# Fitting a minibinder to a fungal BTB domain-containing protein

The target, a BTB domain-containing protein from Orbiliaceae: MTSTYTYESSQYFKYSTPDVELIVGQGEDKVTVQVHESVIGPPSEFFRAALNVGLKETNERKIHLLTITWVGMEEVLNWLYRREVWRPKRHKRFSAEATAKFVAILDAVDFLQIPQLKDEYQKMLEEFIATIDINSPLLESQEEGGCLAIVLHELYKIGREIDGNRFYLFMKNLKKHGSRFPDSMNGFQGFREVTNELKEPNTRFLHDLCKAYSYL

The starting design, a 68-residue minibinder: MSRTLRFVRDLFREHPKLSPEQRAFIMRKAREYEEEFRDLPEAQRFNRTVMDVMDDFVAFRREERRRA

Modelled complex:
Amino acid sequence: MTSTYTYESSQYFKYSTPDVELIVGQGEDKVTVQVHESVIGPPSEFFRAALNVGLKETNERKIHLLTITWVGMEEVLNWLYRREVWRPKRHKRFSAEATAKFVAILDAVDFLQIPQLKDEYQKMLEEFIATIDINSPLLESQEEGGCLAIVLHELYKIGREIDGNRFYLFMKNLKKHGSRFPDSMNGFQGFREVTNELKEPNTRFLHDLCKAYSYL
Amino acid sequence: MSRTLRFVRDLFREHPKLSPEQRAFIMRKAREYEEEFRDLPEAQRFNRTVMDVMDDFVAFRREERRRA
């Protein structure tokens, strides 16, 4: 099922007609959305290039985003139009569901080359790990530790990184917290297991992780 | 020199305060784990080796501090 969807969250609907069509995703999850070049173009190196070169010649300004899911693209549009940065709910920051959404968003931001939004997610993740200490309830399970490893690794895959001092404090606190609890409640163990099993490990991620480790 | 040993060596270039004894420990453990994991797919062999070396290093430093 495919339908045309006009992005409804922008004051621009009051003043101009959408002039670009995005075809996002594939198969049953495909979404077609009408958007404005003046909104989506400036922050995105991808859209600036795509809209500048080929699309003027066809009179139909269609862009196929086959590798991006609507889950990620919708939140990118929320930022492009309203500067809203999606955040997981406080109680579910490191759930499997929140993790999948983070990855979908970061993949979209990277594909679309939106440096401002990459910066926002780097800042958000640095804030998340800064709140983890020996008494923090945020990583009280292997699943949560593993989910955090996935999201941090994805941040590195898109060309961003975590401040070295914050990474060190995070590892120190995570290891100390894990020593107080059984392995099943040990976020550090979950973090380790996911990292061990990465099929395409980002070298900078491993470098920063090991560097932080070496100070423990 | 393998990818793993190069990675570990290059890590130390950016971490210059390690003693000669600490460097020797890390390189020895890297060779040992790389051999132990020789039958794993390359990425897993690399990841497991590096992470287990660092675990052993943390324990090694803890023992050094306990003796001092």
């Amino acid at each position: 099922m495919t339908s045309t969807y006009t992005y409804e969250s922008s004051q621009y609907f009051k003043y101009s007609t959408p002039d670009v069509e995005l075809i996002v995703g594939q198969g049953e999850d495909k979404v077609t959305v009408q958007v404005h070049e003046s909104v989506i173009g400036p922050p995105s190196e991808f859209f600036r290039a795509a809209l500048n070169v080929g699309l003027k010649e066809t009179n139909e300004r269609k862009i196929h985003l086959l590798t991006i899911t609507w889950v990620g693209m919708e939140e990118v549009l929320n930022w492009l139009y309203r500067r809203e940065v999606w955040r997981p709910k406080r109680h579910k920051r490191f759930s499997a569901e929140a993790t999948a959404k983070f990855v979908a968003i970061l993949d979209a931001v990277d594909f679309l080359q939106i440096p401002q939004l990459k910066d926002e997610y780097q800042k958000m993740l640095e804030e998340f790990i800064a709140t983890i200490d020996i008494n923090s309830p945020l990583l009280e399970s292997q699943e949560e530790g593993g989910c955090l490893a996935i999201v941090l690794h994805e941040l590195y895959k898109i060309g961003r990184e975590i401040d070295g001092n914050r990474f060190y404090l995070f590892m120190k606190n995570l290891k100390k917290h894990g020593s107080r609890f059984p392995d099943s409640m040990n976020g550090f163990q979950g973090f380790r297991e996911v990292t061990n099993e990465l099929k395409e490990p980002n070298t900078r991620f491993l470098h920063d992780l090991c560097k932080a480790y070496s100070y423990l | 020199m393998s990818r793993t040993l190069r990675f570990v060596r290059d890590l130390f270039r950016e971490h210059p305060k390690l003693s000669p004894e600490q460097r020797a420990f890390i390189m020895r453990k890297a060779r040992e784990y790389e051999e132990e994991f020789r039958d794993l797919p390359e990425a897993q062999r690399f990841n497991r080796t590096v992470m287990d070396v660092m675990d052993d290093f943390v324990a090694f430093r803890r023992e050094e501090r306990r003796r001092a």

The site lies mainly between target residues R192 and L216. Helices supply R192, T195 and N196, a loop carries K199 and P201, and another helix runs from T203 to S214, followed by Y215 and L216. The binder meets this surface with its first and third helices and a loop.

Every structure and binding outcome here comes from computational prediction, not measurement. Each mutant is compared with the working design, the best so far. Substitutions always refer to the binder.

## The middle of helix 3

What does M54N do?

Prediction: The substitution is deleterious. Binder M54 lies against the target's C210 and Y213, and with asparagine there the complex cannot be modelled reliably. A short, polar amide is probably a poor replacement for methionine on this hydrophobic patch.

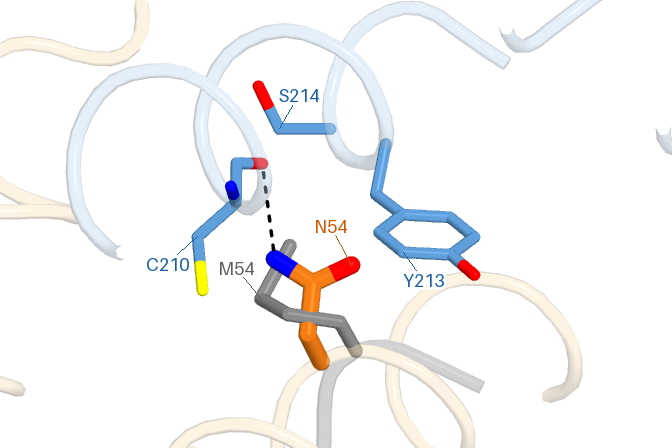
M54N beside target C210, Y213 and S214, with the old side chain in gray, the new one in orange and target residues in blue. Only one of the repeated predictions is pictured each time, with dashes for its possible hydrogen bonds; the description keeps to bonds found in a majority of the models.

How does R48M with D52L fare?

Prediction: This mutant is a poorer binder, with no dependable pose. On helix 3, R48 originally rests against target N196, while D52 forms a salt bridge with target R192. Leucine cannot supply that negative charge, a plausible cost, although either substitution could be responsible.

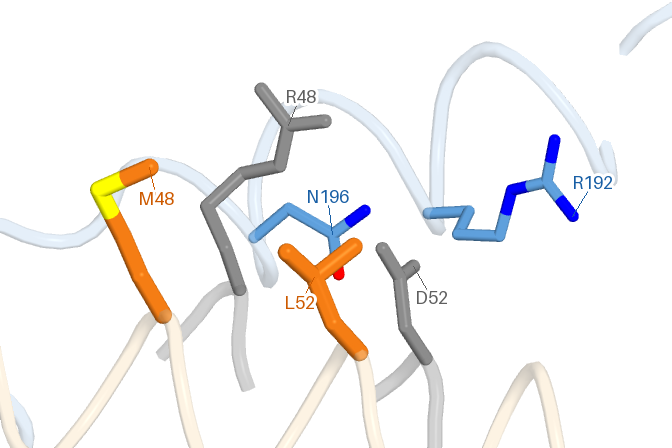
R48M and D52L with target R192 and N196.

## Around the target's P201 loop and neighbouring helix

What happens with L11Y, A43R and N47S together?

Prediction: The loss is large, and the binder's placement becomes uncertain. In the working design, L11 on helix 1 covers target H207, C210 and K211. On helix 3, A43 sits against target K199 and P201, and N47 hydrogen-bonds to the backbone of target T195 and L198. With all these patches altered, no single cause stands out.

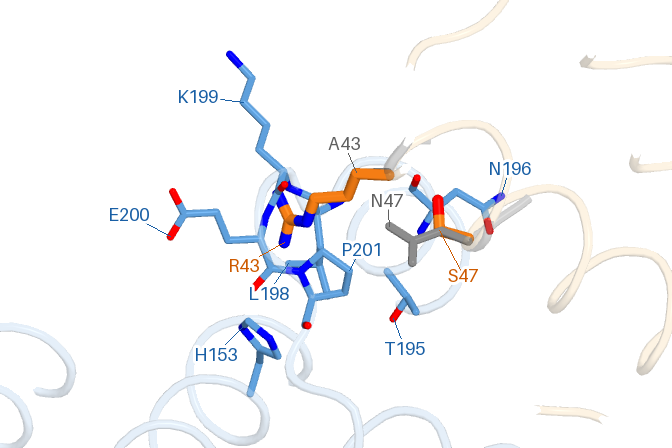
N47S and A43R, laid onto the earlier design's pose, near target T195, N196, L198, K199 and P201.

What about A43R paired with R65Q?

Prediction: The pair ranks much lower and yields no convincing complex. R65, near the end of helix 3, only grazes target L216, so A43R is the likelier cause. A long, positive arginine could crowd target P201 or be repelled by K199.

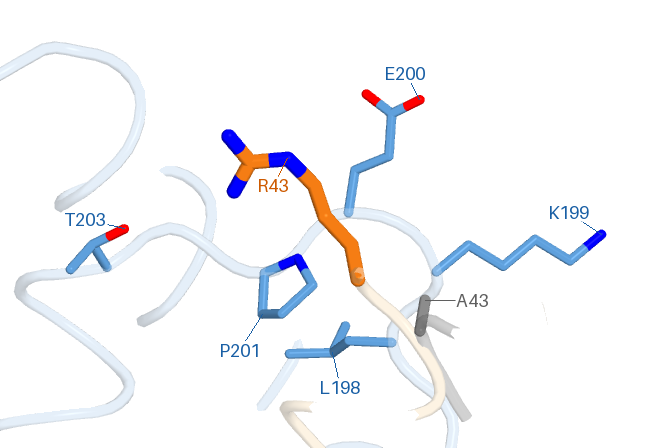
A43R beside target L198, K199, E200, P201 and T203.

How does the binder respond to H15I and F46L?

Prediction: The combination is beneficial and becomes the working design. Loop residue 15 trades contact with target Y215 for S214, while leucine at 46, on helix 3, keeps phenylalanine's contact with target L206. Binder E14 also settles against target H207. These modest shifts do not reveal which substitution helps.

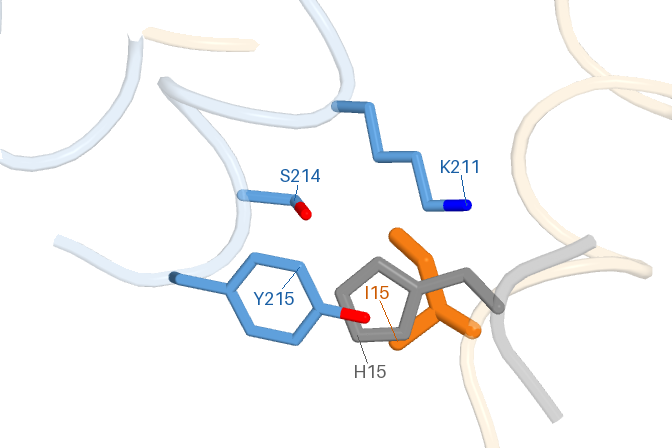
H15I with target K211, S214 and Y215.

What is the effect of N47A alone?

Prediction: It is strongly deleterious. Asparagine's amide hydrogen-bonds to the target backbone at T195 and L198, whereas alanine merely brushes T195, N196 and L206. Binder A43 also loses target K199. In this background, nothing appears to make up for the missing bonds.

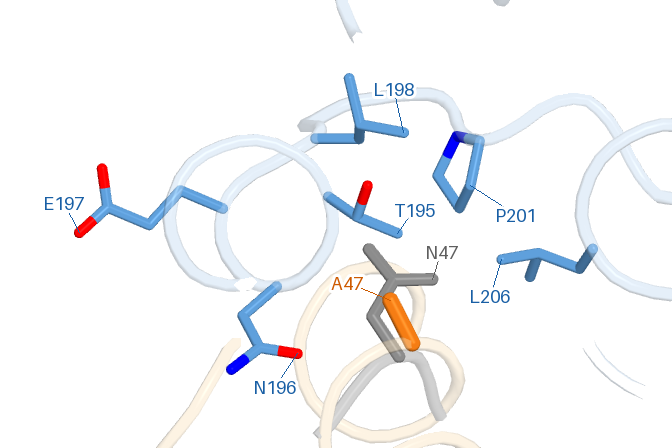
N47A near target T195, N196, L198, P201 and L206.

And N47A together with L11I and P16T?

Prediction: This mutant ranks lower. A47 lacks the backbone hydrogen bonds but reaches target P201. I11 keeps target C210 and exchanges K211 for H207, while loop residue 16 gives up a faint contact with target Y215. Binder Q44 and M51 pick up target K199 and N196, respectively, which may partly cushion the loss.

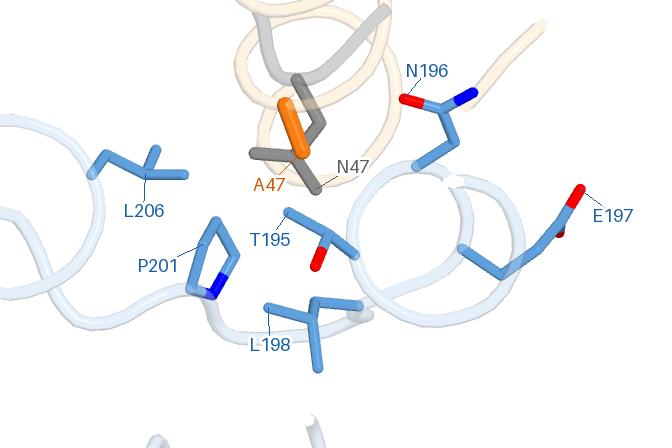
N47A, from the triple mutant, among target T195, N196, L198 and P201.

Where do F7V, L11A and I15S leave the design?

Prediction: The result is a poorer binder. On helix 1, F7 spreads across target T203, L206 and H207, but valine scarcely reaches T203. A11 touches target H207 and C210, and S15 hydrogen-bonds to S214. Neighbouring contacts rearrange, yet the smaller side chains probably leave too much surface uncovered.

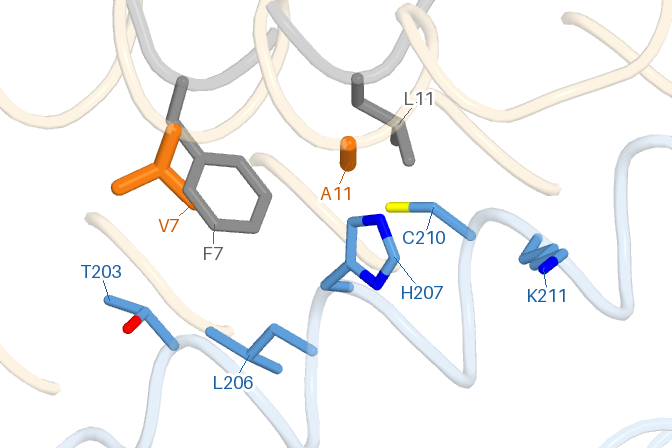
L11A and F7V facing target T203, L206, H207, C210 and K211.

## Charged positions and the ends of the site

What follows from D52S?

Prediction: A large loss follows. Aspartate's salt bridge to target R192 disappears, and serine finds no lasting partner. Binder R62 also ends up near the like-charged target K175. Since the D52L mutant also ranks lower, the negative charge seems to be what this position contributes.

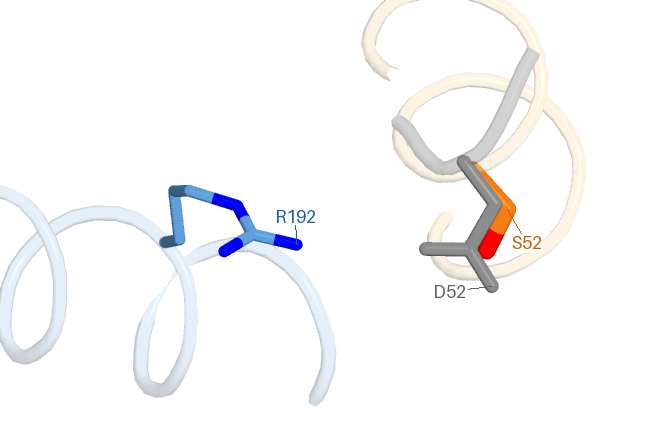
D52S opposite target R192.

How do L5E, L46F and N47A behave together?

Prediction: They bring a gain, and all are carried into the working design. The restored F46 touches target P201 as well as L206, and A47 lies against N196 and P201 without asparagine's hydrogen bonds. Residue 5, on helix 1, has no stable target contact before or after.

Elsewhere on that helix, R3 gains a hydrogen bond to the target's P201 backbone, F7 reaches C210, and E14 forms a salt bridge with R204. The binder may be seating itself differently, which could explain why alanine is tolerated here, but no one substitution can take the credit.

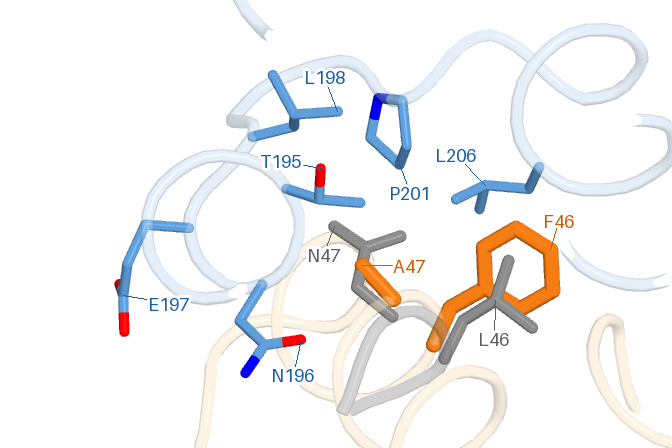
N47A and L46F near target T195, N196, L198, P201 and L206.

What does A43K do?

Prediction: The mutant ranks far lower, and no trustworthy pose emerges. Alanine's methyl group sits directly against target P201. Together with both arginine mutants, this isolated change suggests that a long, positive side chain does not suit the spot, whether through size or charge.

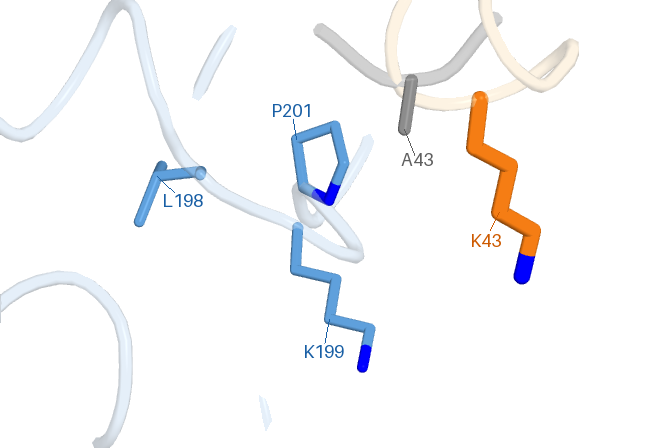
A43K next to target L198, K199 and P201.

How does E14D compare?

Prediction: It is deleterious. Glutamate forms salt bridges with target R204 and K211 and a hydrogen bond with H207. Aspartate holds on to H207 but loses the salt bridges. The charge is identical, so the shorter reach is the likely problem.

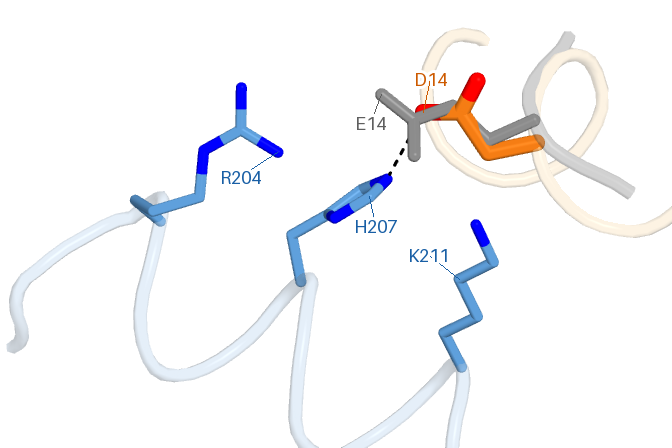
E14D with target R204, H207 and K211.

## Helices 1 and 3 and the loop at position 15

What comes of L11Y with F57D?

Prediction: This is a much poorer binder, and its position on the target is unresolved. L11 fits against target H207, C210 and K211, while F57 on helix 3 touches S214. Tyrosine may be too bulky, as both mutants containing it rank far lower, but replacing an aromatic ring with a charged aspartate could be just as costly.

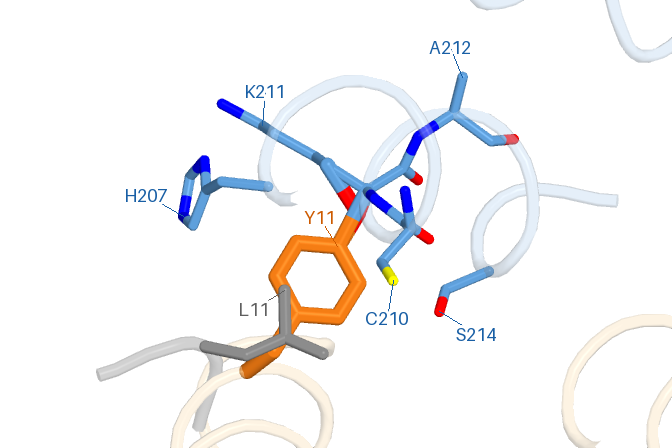
L11Y against target H207, C210, K211 and S214.

What changes with R3K?

Prediction: The loss is large. Arginine hydrogen-bonds to the backbone of target P201, while lysine makes no consistent contact. Binder F7 also loses target C210, E14 loses R204, and I15 loses K211. Arginine's longer side chain and guanidinium group may anchor helix 1 in a way that positive charge alone cannot.

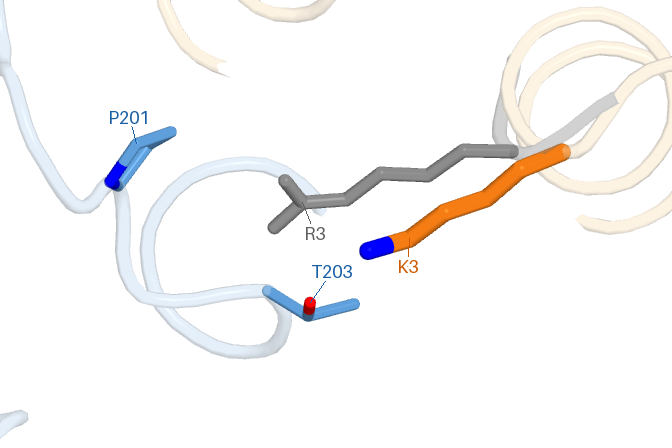
R3K near target P201 and T203.

What about R3L, M54Y and D55Y?

Prediction: The trio is strongly deleterious and leaves no credible pose. Leucine cannot make R3's hydrogen bond, and tyrosine may crowd the space M54 fills against target C210, Y213 and S214. D55Y removes an acid that pairs with target R192 and hydrogen-bonds to Y213. Any of these could contribute.

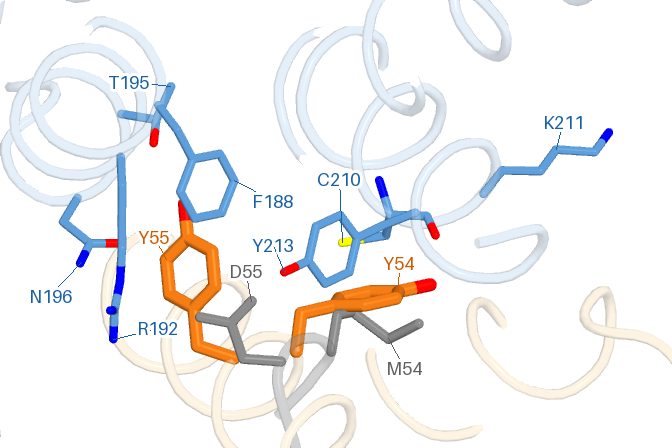
D55Y and M54Y near target R192, C210 and Y213.

How does I15H fare?

Prediction: The return to histidine is beneficial and is kept. Isoleucine touches target K211 and S214, whereas histidine touches K211 and L216. Binder L11 shifts from target C210 toward L216, and V50 gains L206, though M51 loses Y213. The polar ring may suit this edge of the site in the current background, but these mixed changes do not fully explain the gain.

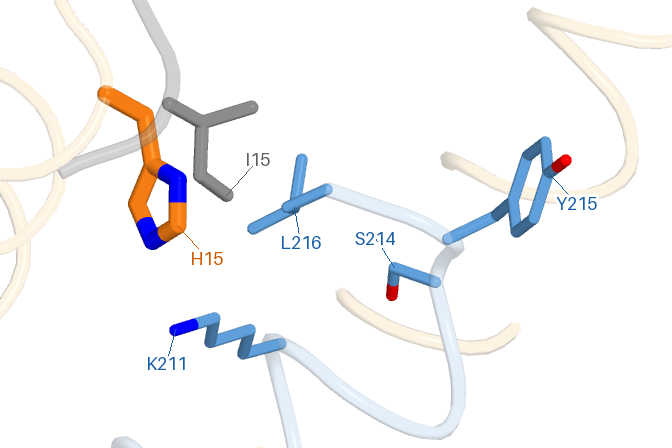
I15H with target K211, S214, Y215 and L216.

What do Q44N and F46Y do?

Prediction: They rank far lower, with no reliable bound arrangement. Q44 on helix 3 only skims target N196 and E197, while F46 lies against the nonpolar P201 and L206. Tyrosine's hydroxyl may be unwelcome where phenylalanine and leucine both fit, although Q44N cannot be excluded.

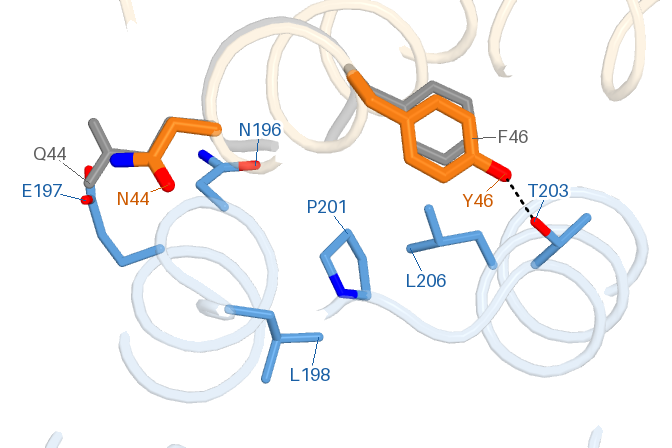
F46Y and Q44N near target N196, E197, P201 and L206.

## What the target wants

The best design overall comes from the I15H mutant: MSRTERFVRDLFREHPKLSPEQRAFIMRKAREYEEEFRDLPEAQRFARTVMDVMDDFVAFRREERRRA

It is a far better predicted binder than the starting design, with a confidently modelled interface. Because positions 15 and 46 return to their original residues, only L5E and N47A distinguish it from the start.

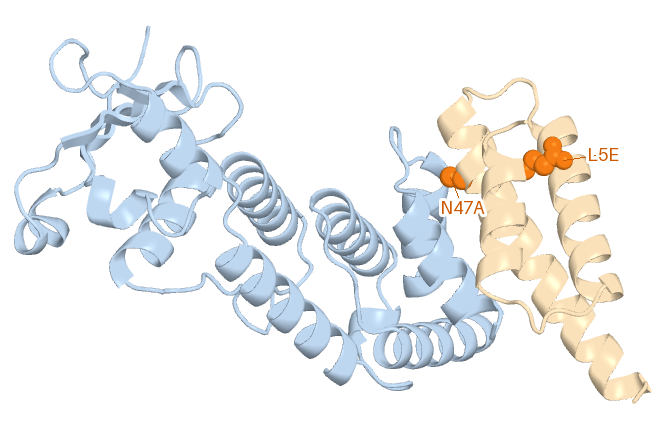
The whole final complex, with the target in pale blue, the binder in pale orange and side chains that differ from the start as orange spheres.

The predictions favor a hydrophobic centre. Binder F7 and F46, with V50, cover target L206 and its neighbours, M51 lies against T195 and L209, and M54 meets C210 and Y213. At one edge, binder L11, H15 and F57 gather around target L216.

Around that centre, they favor polar side chains with the right charge and reach: arginine at 3 for the target's P201 backbone and T203, glutamate at 14 for R204, and aspartates at 52 and 55 for R192. Beside the P201 loop, alanine suits position 43. Alanine at 47 is favored only in the company of E5 and F46, so that combination is best kept together.

The predictions argue against a long, positive residue at 43, a short polar one at 54, removing the acid at 52, and even the conservative R3K and E14D. Tyrosine at 11, 46, 54 or 55 and a smaller residue at 7 also look risky, though each appears only alongside other substitutions.